# Shaping a minibinder for a phage outer membrane lipoprotein

The starting design is a 71-residue helical minibinder with no reliable placement on its target, an outer membrane lipoprotein from an uncultured Caudovirales phage. All structures and binding effects here are computed, and none is measured.

Target: MNKKFAAIGVMALTLTTCSTPSQAYEQKPTVSKVVTAPSFMNSLKELEIKAKISMNTNKLNSAISHLKKYVGKTWYVFSGNTPRGWDCSGLTMWTYEQLGIELKHSASVQKNSGIKHKTPKIGDIVAFGWKGWSGAAHVGIYIGNGKMIHAPSPGHRTMVENIAKFAKYGYSKVTYTRIVQTN

Starting binder: MDDAARHFASQLDVPEDADEELLRRLAAAQTPEEVQRIFEEAMRRYGLKPTIPLGAALNFFREMVRERNRR

Backbone model:
């Protein structure tokens, strides 16, 4: 802490300057140093960011835990967005609603609603499309180990799916869209 | 250009002479509900079963319409 602020105190002694304002003090002094107020504010900002990332991670893990209860149960329903029935983008809508985040009911919009990454993290929207196309025809929620939870198609229930296997149905591009930052 | 559309249309096991007409109807659809009706008609007419590949094709054409209609 002492070295963290090469003067907060220290210097501080640094003073500043006296002078003032003229700068105001302007000052003066010093090597300035100091200071410590900007450095302190940067440290508070870092703590706020870490707290938000931790909160996002906890909320997302909780939402996915709830989503898992519907595996093998909820049927694919065109335009649905609740556990009574959902399509692919309705399932992802419902999942993120549990965090208070409103997604549009469109795979293409959801693909483009966050920061895309090559390496997935739990909770990412897994988007399936084609090279040369900015949209997506299908989405799911990444749950680790190359797998997602999704509503695959009419006549099927919500399921855990291997992403690489599902891509073999003709999707030449898979992307991972991060809606919130997590650990 | 429409290589993805042809790929998903090929997932529908329809007669060859119906393939281009189905593509034309799907490309002209104005709403996701119209895409759904076109798929249901094709399934009844040609005896198609609901499979994962057929669902992928349905989703593709519905998203194309949604994307086109977005303002």
């Amino acid at each position: 802490m002492n070295k963290k602020f090469a003067a907060i105190g220290v210097m501080a002694l640094t003073l500043t300057t006296c002078s003032t304002p003229s700068q105001a003090y302007e000052q003066k002094p010093t090597v300035s140093k100091v200071v410590t107020a900007p450095s302190f504010m940067n440290s508070l900002k870092e703590l706020e960011i870490k707290a938000k990332i931790s909160m996002n991670t906890n909320k997302l893990n909780s939402a996915i835990s709830h989503l898992k209860k519907y595996v093998g149960k909820t049927w694919y329903v065109f335009s649905g967005n609740t556990p009574r029935g959902w399509d692919c983008s309705g399932l992802t809508m419902w999942t993120y609603e549990q965090l208070g985040i409103e997604l549009k009911h469109s795979a293409s919009v959801q693909k483009n609603s966050g920061i895309k990454h090559k390496t997935p993290k739990i909770g990412d929207i897994v988007a399936f499309g084609w090279k040369g196309w900015s949209g997506a025809a299908h989405v799911g929620i990444y749950i680790g180990n190359g797998k997602m939870i999704h509503a695959p198609s009419p006549g099927h229930r919500t399921m855990v799916e291997n992403i690489a296997k599902f891509a073999k149905y003709g999707y030449s591009k898979v992307t991972y869209t991060r809606i919130v930052q997590t650990n | 250009m429409d290589d993805a559309a042809r790929h998903f249309a090929s997932q529908l096991d329809v007669p060859e002479d119906a393939d281009e007409e189905l593509l034309r109807r799907l490309a002209a659809a104005q709403t996701p509900e119209e895409v759904q009706r076109i798929f249901e008609e094709a399934m009844r007419r040609y005896g198609l079963k609901p499979t994962i590949p057929l669902g992928a094709a349905l989703n593709f054409f519905r998203e194309m319409v949604r994307e086109r209609n977005r303002r």

Each variant is built on the current lead, the best design so far, and compared with it.

## Helix 4 and the loop before it

What happens with P50->E in the binder's loop and L58->Y and R62->V in helix 4, where no contacts can yet be assigned? The trio is predicted to strengthen binding and becomes the current lead. Y58 lies against the target's Y76 and P154, while V62 grazes its F78 and E50 skims its P154–H156 loop. Ring stacking may help seat the helix, but no single substitution can take the credit.

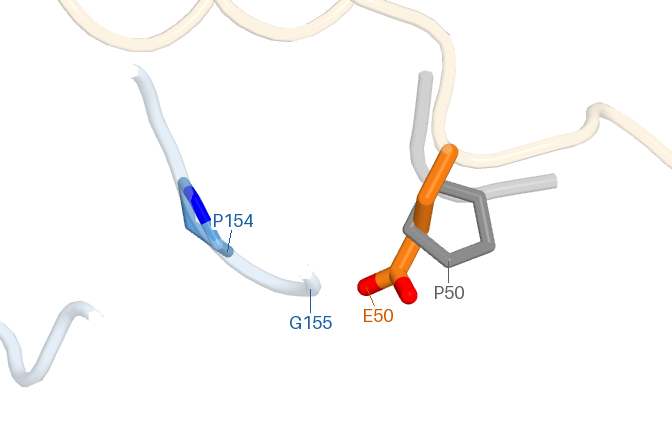
P50->E near the target's P154 and G155, with the old side chain gray, the new one orange and target residues blue. In every panel, a dashed line is a polar contact in that particular model; the text counts only contacts that most of the models share.

How about M1->E, G55->A and E63->Q? The binder's first residue rests on the target's W133, and in helix 4, G55 brushes the target's S153 while E63 hydrogen-bonds to its S106 and S108. Predicted affinity falls sharply, and the binder no longer docks convincingly. Neutralizing E63 may weaken those bonds, though the other substitutions could also be responsible.

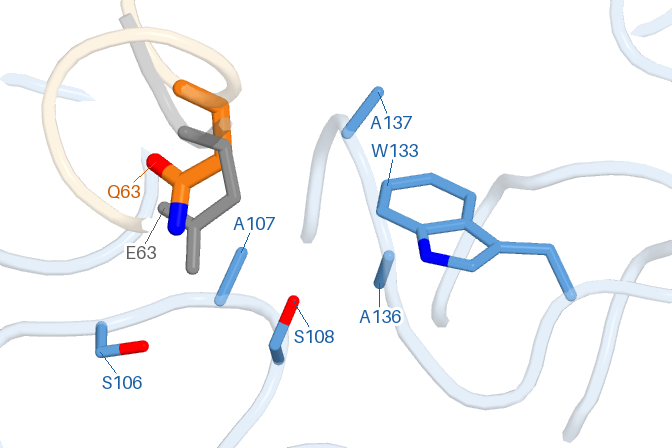
E63->Q with the target's S106, A107, S108 and A137.

Helix 4's I52 nestles among the target's P152, H156, F166 and Y169. What does I52->R do? It is predicted to boost binding greatly and is carried forward. Arginine still touches the target's H156 and Y169 and adds a salt bridge to its E161, so the site seems to suit a long chain with a positive tip. Binder residues H7, Q11 and N59 also gain hydrogen bonds.

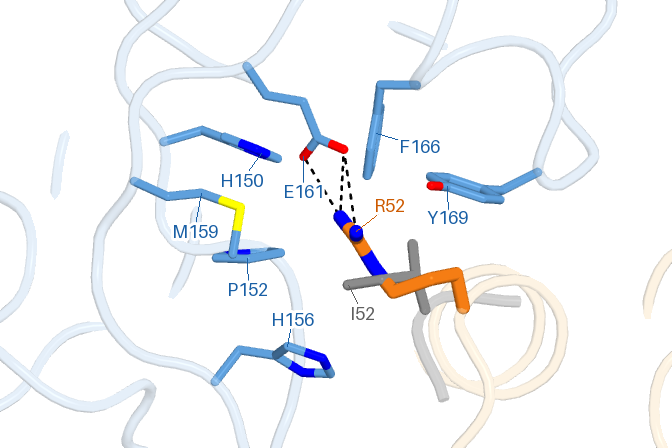
I52->R with the target's H156, E161, F166 and Y169.

What follows from R52->M, Y58->E and R66->H, all in helix 4? R52 and R66 pair with the target's E161 and D87, and Y58 covers its Y76 and P154. The set is computed to be highly unfavorable, leaving no dependable pose. Giving up two salt bridges and an aromatic contact at once is the likely cause.

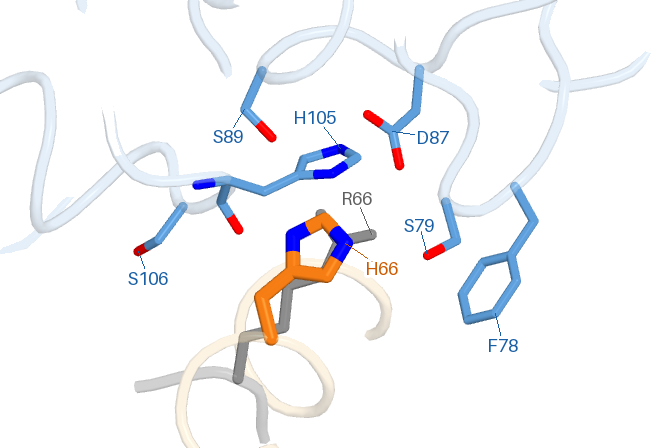
R66->H with the target's F78, D87 and S106.

M64, also in helix 4, makes no lasting contact with the target. Does M64->L matter? It is expected to hurt considerably. Leucine makes no lasting contact either, yet helix 1's H7 and Q11 lose their hydrogen bonds to the target's backbone. Local contacts do not explain this, although the binder's own packing may shift.

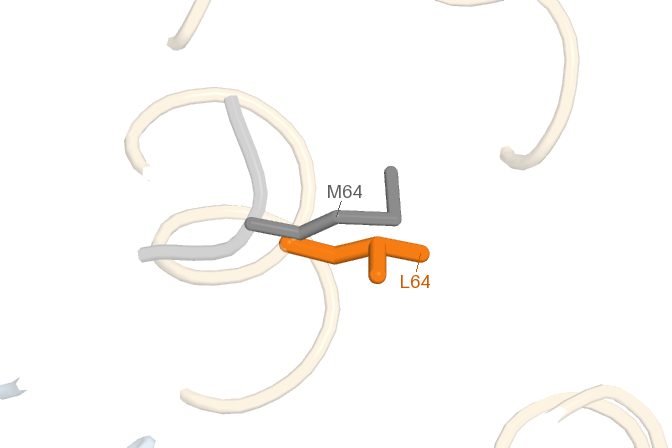
M64->L, with no target residue close enough to draw.

What about A4->L, R52->L and P53->K? Helix 1's A4 touches the target's W130, R52 bridges to its E161, and neighboring P53 leans on its Y169. This variant is predicted to diminish binding. L4 stays on the tryptophan, K53 only skims the tyrosine, and L52 packs into the site without a salt bridge. The missing charge plausibly contributes.

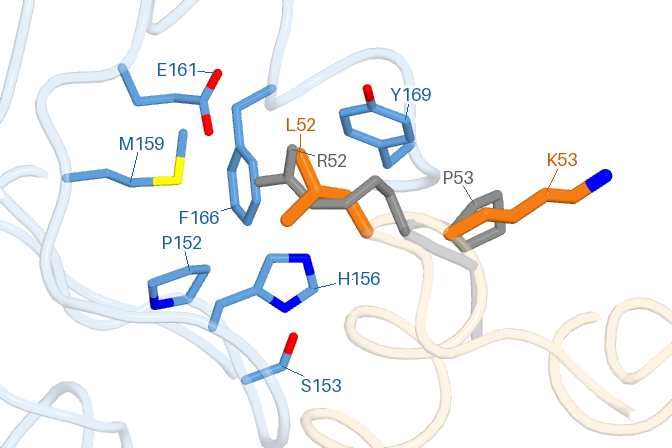
R52->L and P53->K with the target's H156, E161 and Y169.

Helix 4's N59 hydrogen-bonds to the target's H138, Y171 and P152 backbone. What is the effect of N59->A? Predicted affinity drops steeply. Alanine makes only glancing contact with the target's Y76 and P152. A methyl group cannot replace the amide's three polar links, which probably help hold the helix in place.

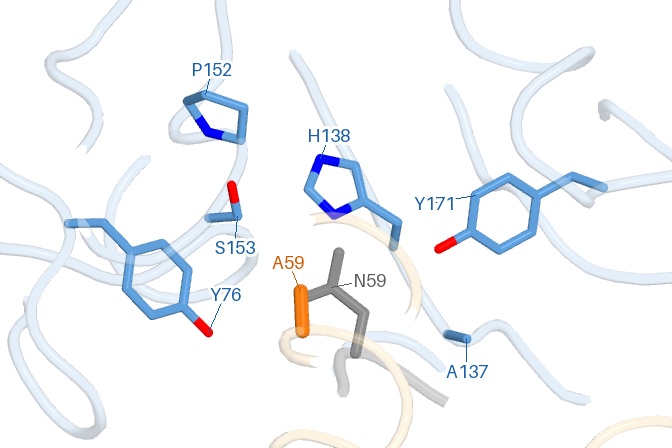
N59->A with the target's H138, P152 and Y171.

## The flanking helices and loops

How do Q36->H and P53->R fare, when helix 3's Q36 just reaches the target's F78 and P53 rests on its Y169? The pair is computed to be favorable and becomes the current lead. H36 sits more fully against F78, while R53 only grazes Y169. The binder's R52 and R70 gain contacts with the target's F166 and S106, respectively. Ring-to-ring packing could explain the gain, but neither substitution is tested alone.

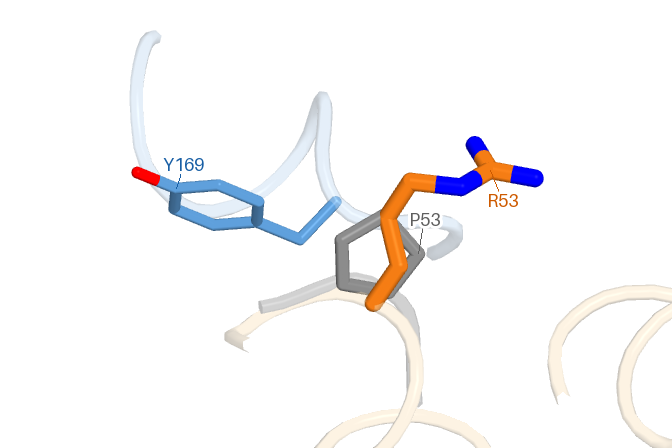
P53->R beside the target's Y169.

What comes of A4->L, H7->R and T51->S? In helix 1, A4 and H7 touch the target's W130, and H7 bonds to its G170 backbone, while the binder's loop residue T51 brushes the target's H156. The combination is predicted to weaken binding severely. L4 keeps its contact, but R7 and S51 hold none, and the binder's F8 and Q11 lose their grip on the target's Y169–Y171 stretch. Histidine's compact ring may fit here better than a flexible arginine.

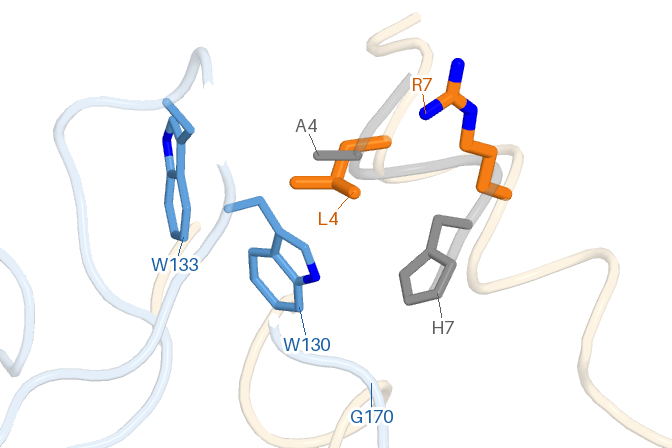
A4->L and H7->R with the target's W130, W133 and G170.

And A4->L with A5->E and M43->R? A4 meets the target's W130, whereas its neighbor A5 and helix 3's M43 have no persistent partner. Predicted affinity falls a long way. L4 remains on W130, E5 makes no steady contact and R43 reaches the target's P154, but the binder's H7 loses W130 and G170. Leucine may crowd helix 1, though H7 also loses these contacts in variants that keep A4.

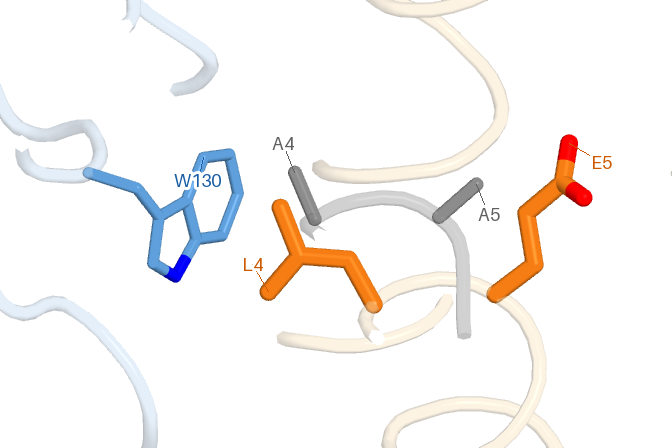
A4->L and A5->E near the target's W130.

What if A5->E comes with the loop substitutions Q30->R and E50->P? Of the old residues, only E50 steadily touches the target, at P154. This set is expected to help and is carried forward. The restored P50 forms a backbone hydrogen bond to the target's H156, and the binder's A4 gains the target's W133, while E5 and R30 have no stable partners. Proline may steady the loop, although its share of the gain is unknown.

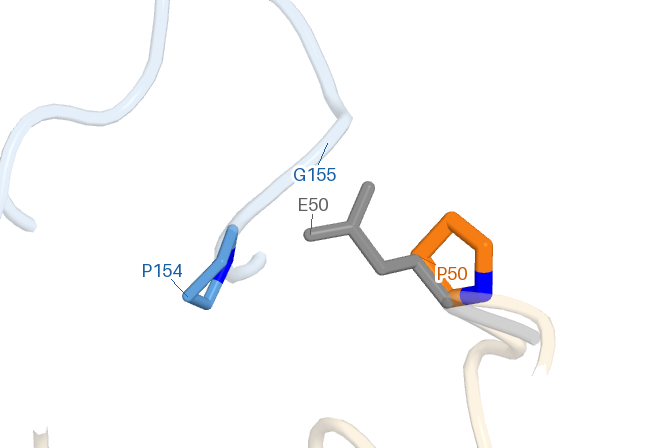
E50->P beside the target's P154 and G155.

## Across the binding face

How does the binder respond to D3->E, Y58->L and N59->Q? Helix 1's D3 hydrogen-bonds to the target's W130, Y58 spans its Y76 and P154, and N59 bonds to its H138, P152 and Y171. The variant is predicted to diminish binding substantially. E3 only brushes W130, L58 retains just P154, and Q59 touches the target's A137 with none of the former bonds. One extra methylene may be enough to misplace a polar group.

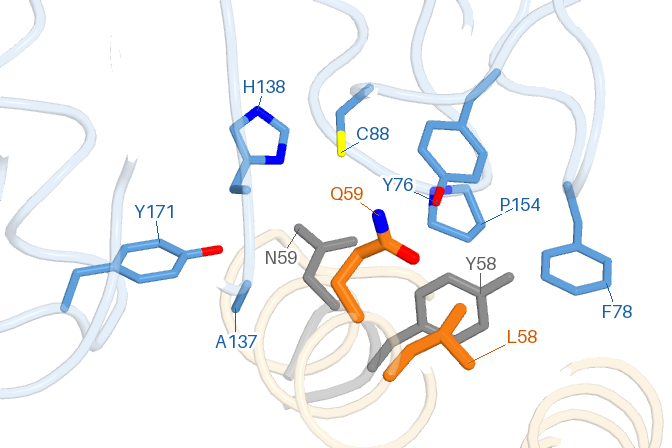
N59->Q and Y58->L with the target's Y76, H138, P154 and Y171.

What results from A4->L with R52->E, given that A4 touches the target's W130 and W133 and R52 pairs with its E161? The combination is computed to be very unfavorable. L4 keeps only W130. E52 hydrogen-bonds to the target's Y169 but brings a negative charge close to E161. Repulsion is a likely contributor, with leucine's role unresolved.

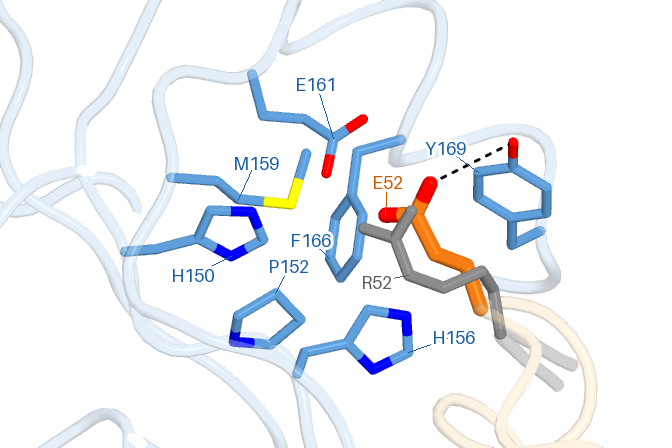
R52->E with the target's H156, E161 and Y169.

Helix 3's E33 lies against the target's F78. What does E33->A change? Predicted affinity stays about the same, and the current lead is kept. Alanine still touches the ring, suggesting that the carboxylate adds little here.

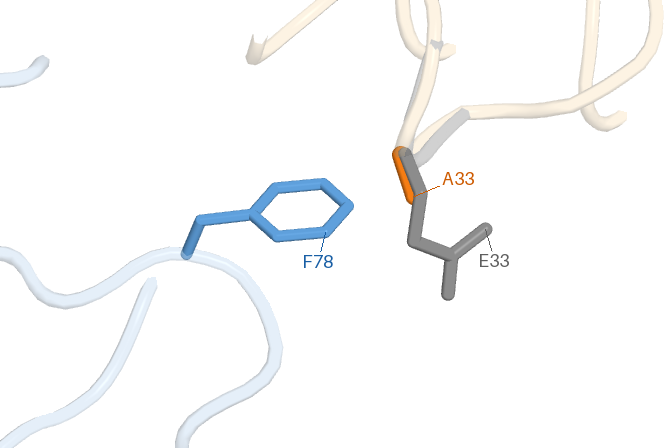
E33->A beside the target's F78.

Helix 4's E63 hydrogen-bonds to the target's S106 and the backbone of its A107 and S108. What does E63->R do? It is expected to hurt badly. Arginine trades those bonds for one to the target's A136 backbone and leans on its W133. Backbone NH groups and a serine hydroxyl suit a carboxylate, which arginine, a hydrogen-bond donor, is unlikely to replace.

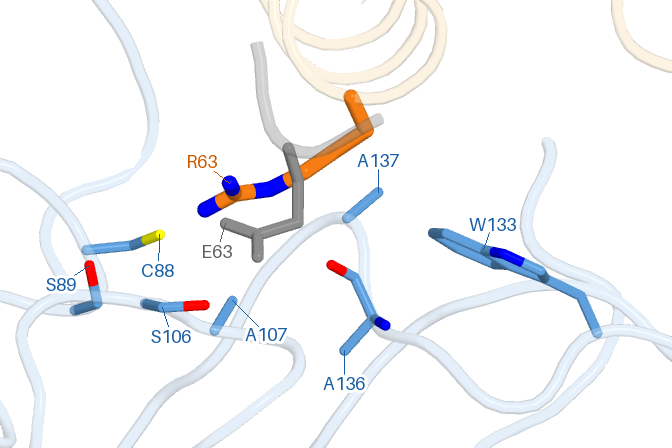
E63->R with the target's S106, A107, W133 and A136.

## What the target favors

The best design carries A5->E, Q30->R, Q36->H, I52->R, P53->R, L58->Y and R62->V, with P50 restored. It docks confidently and is predicted to bind far more strongly than the start.

Best binder: MDDAERHFASQLDVPEDADEELLRRLAAARTPEEVHRIFEEAMRRYGLKPTRRLGAAYNFFVEMVRERNRR

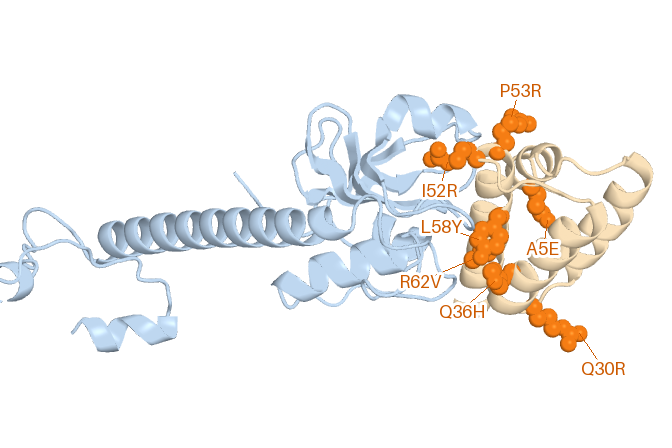
The final complex, with the target pale blue, the binder pale orange and side chains that differ from the start as orange spheres.

The predictions favor an interface carried by helix 4. Single substitutions give the clearest support for arginine at 52 to meet the target's E161, asparagine at 59 to bond with its H138, P152 and Y171, and glutamate at 63 for its S106–S108 stretch.

Combined substitutions suggest, less firmly, tyrosine at 58 against the target's Y76 and P154, arginine at 66 opposite its D87, histidine at 36 on its F78, and proline at 50. Helix 1 appears best served by D3, a small A4 and H7 near the target's W130. Position 33 tolerates alanine.

The predictions argue against removing or reversing the charge at 52 or 63, shortening or lengthening N59, and placing leucine at 64, despite its lack of direct contact. Leucine at 4 appears only in losing variants, though never alone.